Researcher: The target is a bacterial gluconokinase, the enzyme that phosphorylates gluconate. The site is a patch of helices and loops, and the binder is a 90-residue helical miniprotein.

Target sequence: MKIVVMGVTSTGKTEIGRRLAYALDGRFVDGDDLHPNHNVDKMARGEPLNDADRLPWLDQIGEVLKQADDTIVVACSALKRSYRDRIRDAAGEVTFVHLTGPKEVIAERMRQRKGHFMPASLLDSQLRTLEEPGPGEVVLKGDITLPAAKLTACILDGLHAANV

Starting binder: SEKDLSDEERERLGAEFGAEIRKVMAKKEEDSEVRLEKALAAVAEYLGKLGLEPAIPETALALREAFPAIETGEEFLDQFREIVKDLWNQ

Folding the sequences together gives this model.
């Protein structure tokens, strides 16, 4: 199976992605680790990436998914439809899992993050950027209000049902 | 649109920005609101030199909200990089 765990900040993409990979006897990849050196250097300087910078990164995510022989789970926010389409074009068949929940729950998780204060306007910006998967996109939803173990189990059930 | 700068010019601008932030935030005798406004001006100048003026309003708003939790220049720079990552690099 080829899976992308998507969603806005603080929805648990890394934790749920690792749990899914473990349960499916596959591997987990953090999509942020797949940036080309040009992007890594820009980000280290504090520079915003532009869309031209993102394209080779999205292609690399798709290539890693394409070349995987076994189950692979990639964490990537993938907030825009065009980003998800770019990944699919490079990878072929990919199942997106959208971790989502009430804004207040996400905001509370942001406040509890170790070592960083996360501004409220940041979540607002990500929610404005998010293009909800709509008609023509097959995406499993994950309710972040569930404990991580239950959320993982629900996603696994959904993945098995989708493969029927 | 983002300016077409060499990697060397980008490194120089980033180093100058970091040094300015460290200087501004080290002046503890200044009122915290004055330090904030000077730090935000440095952010605006940095992003402006890169040709990224459209990124200034949301970045500045997020930094203003985060500022009560920031004590040092290094903390400000860390928070700036995380805000830019989450706003623009996703």
């Amino acid at each position: 199976m080829k899976i992308v765990v998507m969603g806005v900040t603080s929805t648990g993409k890394t934790e749920i992605g690792r749990r899914l990979a473990y349960a499916l006897d596959g591997r987990f990849v953090d999509g942020d680790d797949l940036h080309p050196n040009h992007n890594v250097d820009k980000m280290a300087r504090g520079e915003p990436l532009n869309d031209a910078d993102r394209l080779p990164w999205l292609d690399q995510i798709g290539e890693v998914l394409k070349q995987a022989d076994d189950t692979i789970v990639v964490a990537c926010s993938a907030l825009k439809r065009s980003y998800r389409d770019r990944i699919r074009d490079a990878a072929g068949e990919v199942t997106f899992v959208h971790l989502t929940g009430p804004k207040e729950v996400i905001a509370e998780r942001m406040r509890q993050r170790k070592g960083h204060f996360m501004p409220a306007s940041l979540l607002d910006s990500q929610l404005r950027t998010l293009e909800e998967p709509g008609p023509g996109e097959v995406v499993l939803k994950g309710d972040i209000t569930l404990p991580a173990a239950k959320l993982t189990a629900c996603i696994l059930d959904g993945l098995h049902a989708a493969n029927v | 649109s983002e300016k077409d700068l060499s990697d060397e010019e980008r490194e120089r601008l980033g180093a100058e920005f970091g040094a300015e932030i460290r200087k501004v935030m080290a002046k503890k005798e200044e009122d915290s609101e004055v330090r904030l406004e000077k730090a935000l001006a440095a952010v605006a100048e940095y992003l402006g030199k890169l040709g990224l003026e459209p990124a200034i309003p949301e970045t500045a708003l997020a930094l203003r909200e985060a500022f009560p939790a920031i004590e040092t220049g290094e903390e400000f720079l860390d928070q700036f990089r995380e805000i830019v990552k989450d706003l623009w690099n996703q």

Modeller: Every structure and outcome here is predicted, and none is measured. Each mutant is compared with the current lead, initially the starting binder.

Researcher: Choose one label for W88E: beneficial, detrimental or neutral.

Modeller: Strongly detrimental, by prediction. Trp88, in binder helix 4, rests against target Pro48, and its backbone hydrogen-bonds to target Arg54. With glutamate, no reliable complex emerges. A charged side chain probably cannot replace an aromatic ring against proline.

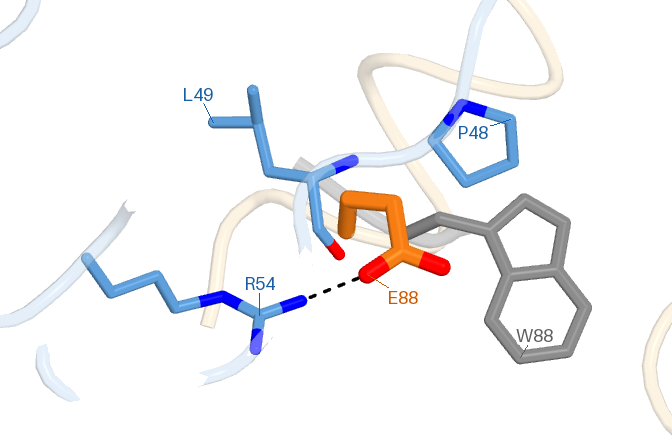
W88E near target Pro48, Leu49 and Arg54, with the old side chain gray, the new one orange and target residues blue. Throughout, dashed lines are the polar contacts of just the one model drawn; some don't hold up in repeat predictions, and the text doesn't count them.

Researcher: Would E65N be a step backward?

Modeller: Yes, predicted binding worsens sharply. Glu65, in binder helix 3, lies against target Pro119 and Ser121, hydrogen-bonding to that serine's side chain and the backbone of target Ala120 and Ser121. The mutant cannot be placed with confidence, perhaps because asparagine is too short to keep those bonds.

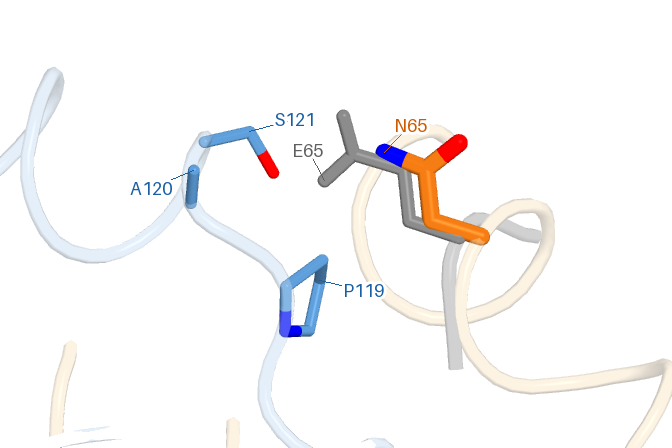
E65N beside target Pro119, Ala120 and Ser121.

Researcher: Gain, loss or no change from D86I?

Modeller: A large predicted gain, making this the current lead. Asp86, in binder helix 4, touches target Leu122, and its backbone bonds to target Gln126. Isoleucine keeps both contacts and adds packing against target Met118 and Gln126. This partly hydrophobic patch seems to prefer an uncharged neighbour.

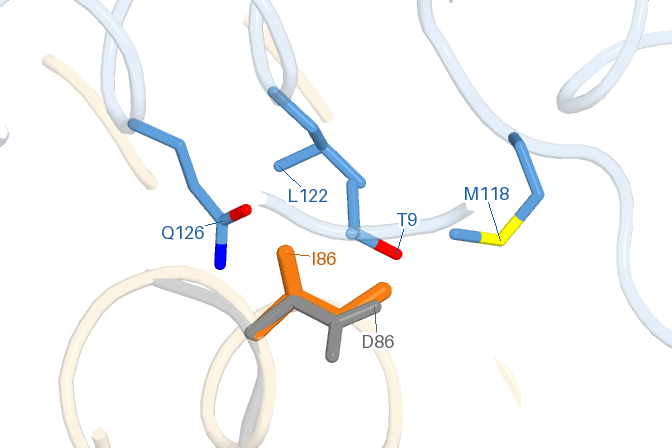
D86I with target Thr9, Met118, Leu122 and Gln126.

Researcher: Is E11N beneficial, detrimental or neutral?

Modeller: Neutral in the prediction, so Glu11 stays. From binder helix 1 it only grazes target Arg45. Asparagine forms a hydrogen bond to that arginine, but an extra bond need not improve a design.

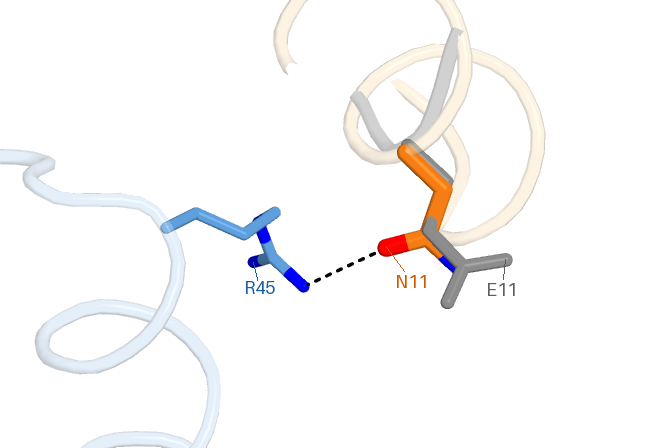
E11N next to target Arg45.

Researcher: Would E2R/V84S/I86Y set the binder back?

Modeller: Yes, modelled binding is far worse. In the binder's opening loop, Glu2 has a salt bridge to target Lys42 and a hydrogen bond to target Asn50; arginine finds no lasting partner. In helix 4, Ser84 trades valine's contact with target Pro48 for packing and a hydrogen bond at target Gly46. Binder Tyr86 reaches target Thr9 and Arg113 but stops packing against Gln126. No single mutation can be assigned the blame.

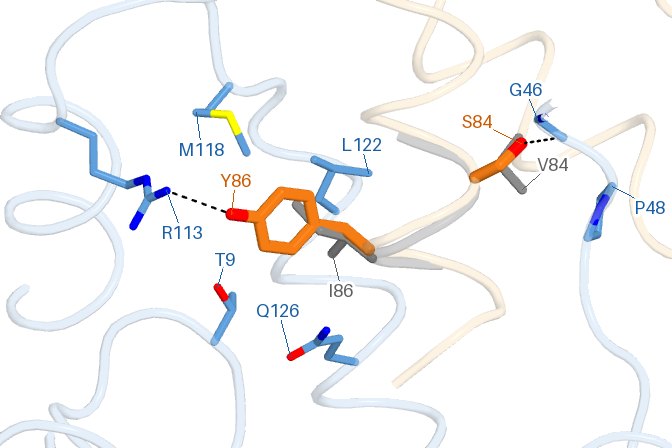
I86Y and V84S with target residues including Gly46, Pro48, Arg113 and Leu122.

Researcher: Gain, loss or no change from L50K?

Modeller: A predicted loss. Leu50, in binder helix 2, leans on target Glu47. Lysine adds a salt bridge there but sits near the positive target Arg45, while binder Leu47 loses contact with target Pro48. Those costs may outweigh the new pairing.

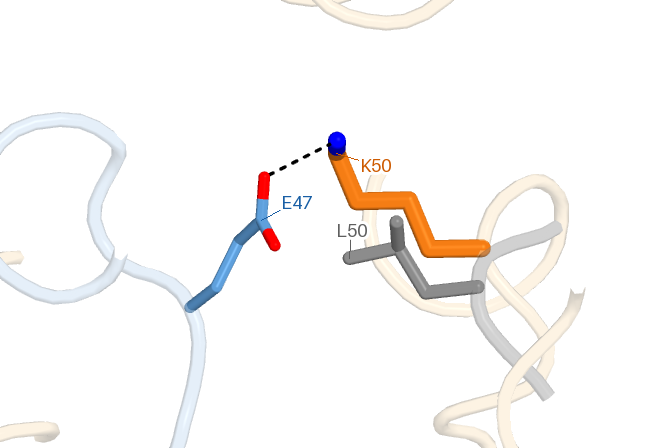
L50K beside target Glu47.

Researcher: Which label fits A62M: beneficial, detrimental or neutral?

Modeller: Highly detrimental, as computed. Ala62, in binder helix 3, sits against target Pro119 and Leu122. Methionine also reaches target Ser121, but binder Leu61 and Glu65 each lose a contact with that serine, and binder Ile86 leaves target Met118. The added bulk probably pushes its neighbours away.

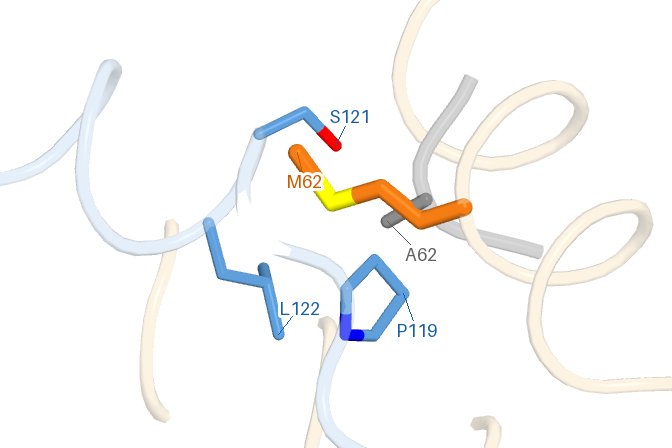
A62M with target Pro119, Ser121 and Leu122.

Researcher: Would R10Q be a step backward?

Modeller: Yes, expected binding falls steeply. Arg10, in binder helix 1, lies along target Arg45 and forms a salt bridge with target Glu47. Glutamine only hydrogen-bonds to Arg45, and binder Glu2 loses its bond to target Asn50. The salt bridge seems worth having despite the nearby positive charges of target Lys42 and Arg45.

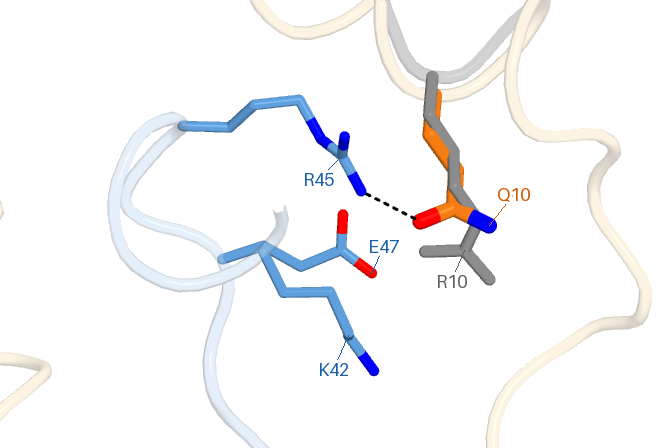
R10Q near target Lys42, Arg45 and Glu47.

Researcher: Does V84L bring a gain, a loss or no change?

Modeller: A large predicted loss. Val84, in binder helix 4, meets target Pro48. Leucine keeps that contact and adds target Gly46 and Glu47, so the contacts do not explain the result.

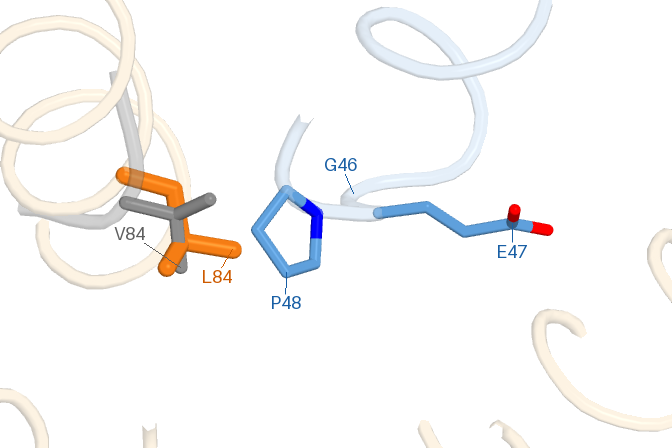
V84L with target Gly46, Glu47 and Pro48.

Researcher: Choose one label for F80H/R81V/I86S: beneficial, detrimental or neutral.

Modeller: Beneficial, by prediction, and all three helix 4 mutations enter the current lead. Binder His80 keeps phenylalanine's packing against target Gly46 and adds a hydrogen bond to its backbone. Position 81 only brushes target Met43, Ala44 and Gly46, before and after. Binder Ser86 gives up packing against target Met118 and Gln126 but keeps Leu122 and gains a side-chain hydrogen bond to Gln126. The new polar bonds may help, though no mutation is isolated here.

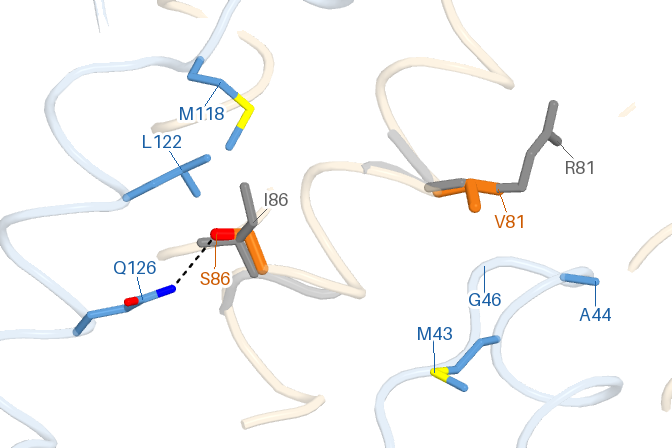
I86S and R81V with target Met43, Ala44, Gly46, Met118, Leu122 and Gln126.

Researcher: Would R10F set this binder back?

Modeller: Yes, predicted binding is much poorer. Phenylalanine cannot reproduce the salt bridge from binder Arg10 to target Glu47, and the binder's placement becomes uncertain. Together with R10Q, this suggests that neither polarity nor bulk replaces the positive charge.

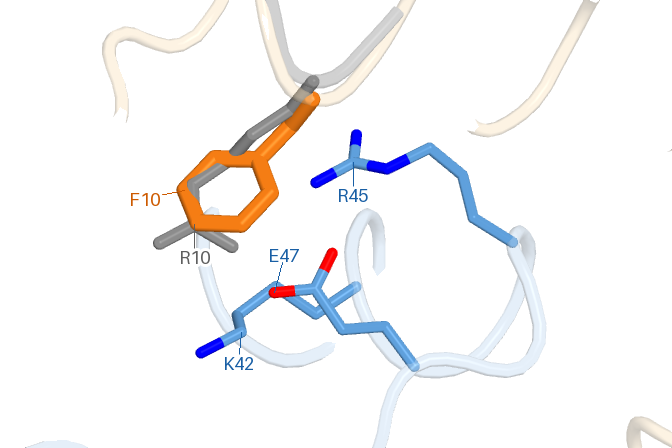
R10F near target Lys42, Arg45 and Glu47.

Researcher: Gain, loss or no change from S86Y?

Modeller: A large computed loss. Binder Ser86 engages target Leu122 and Gln126, whereas tyrosine holds no consistent contact. The binder shifts, and its Gln79, Ile83 and Lys85 lose contacts with target Phe117, Leu122 and Met43, respectively. The ring is probably too bulky, which would also fit the earlier mutant containing I86Y.

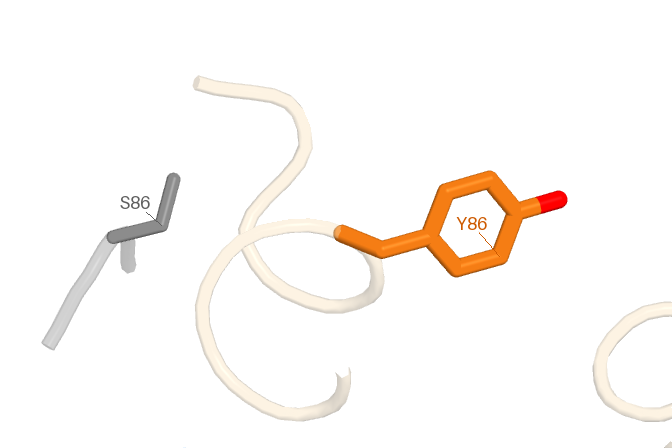
S86Y, with the previous binder superimposed on the new pose and no target residue close enough to draw.

Researcher: Is Y46N beneficial, detrimental or neutral?

Modeller: Severely detrimental in the prediction. Tyr46, in binder helix 2, hydrogen-bonds to the backbone of target Arg45. The mutant has no dependable bound arrangement. Asparagine can form hydrogen bonds too, but presumably lacks the reach.

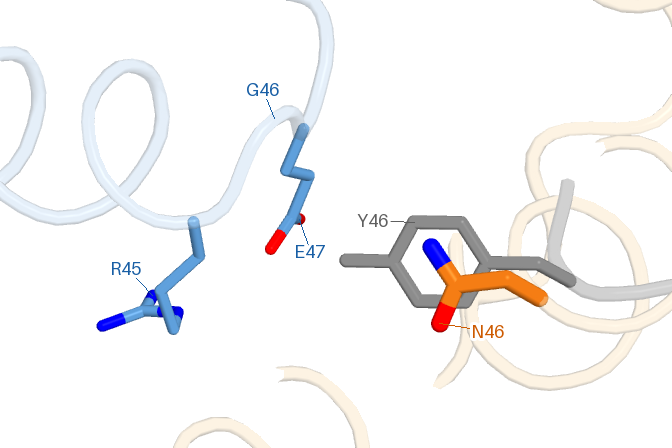
Y46N beside target Arg45, Gly46 and Glu47.

Researcher: Would E2Y be a step backward?

Modeller: Yes, modelled binding worsens. Tyrosine merely skims target Lys42 and Asn50, where binder Glu2 makes a salt bridge and a hydrogen bond. Those bonds apparently outweigh glutamate's closeness to the negative target Glu47 and Asp53.

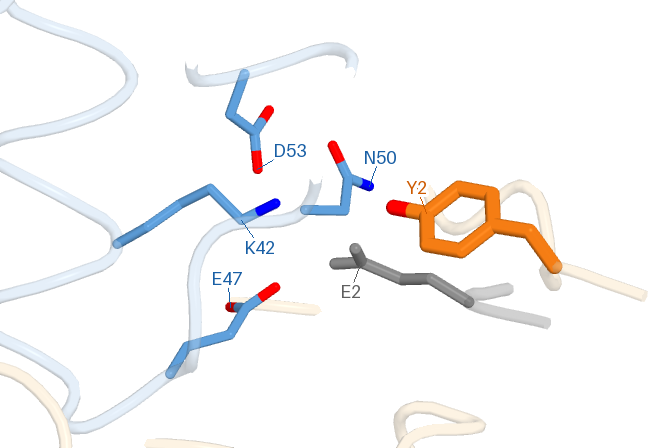
E2Y with target Lys42, Glu47, Asn50 and Asp53.

Researcher: Gain, loss or no change from Q90V?

Modeller: A predicted gain, so it joins the current lead. Gln90, at the binder's C-terminus, touches target Ser77 and Leu79. Valine stays against Leu79 while its backbone hydrogen-bonds to that of target Ala78 and Leu79. Binder Asn89 also gains a bond to target Asp32, though it leaves target Leu49. A compact hydrophobic side chain may help the tail settle against this loop.

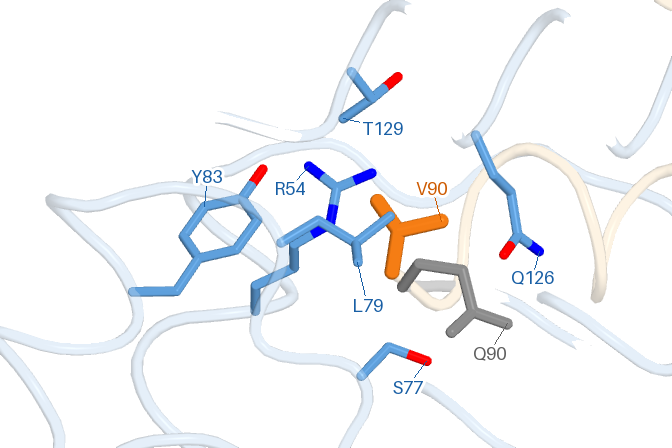
Q90V with target residues including Arg54, Ser77 and Leu79.

Researcher: Which design is best overall?

Modeller: The one carrying F80H/R81V/D86S/Q90V relative to the start, which it far surpasses in predicted binding.

Its sequence: SEKDLSDEERERLGAEFGAEIRKVMAKKEEDSEVRLEKALAAVAEYLGKLGLEPAIPETALALREAFPAIETGEEFLDQHVEIVKSLWNV

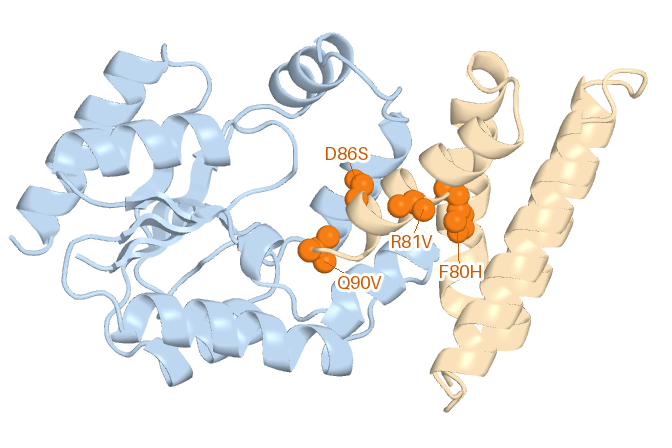
The final complex, with the target pale blue, the binder pale orange and side chains that differ from the start as orange spheres.

Researcher: What does this target want from a binder?

Modeller: Along the target's stretch from Lys42 to Asn50, the predictions favor binder Glu2 and Arg10 for salt bridges, Tyr46 for reaching the backbone, and Leu50, Val84 and Trp88 for nonpolar packing. Against target Pro119 to Gln126, they favor a small binder Ala62, a hydrogen-bonding Glu65 and an uncharged, modestly sized residue at 86. Serine there is supported only alongside His80 and Val81. At the binder's tail, they favor valine against target Leu79.

They disfavor extra bulk at binder positions 62 and 84, tyrosine at 86, lysine at 50, glutamate at 88, shortening 46 or 65 to asparagine, and giving up the salt bridges at 2 and 10.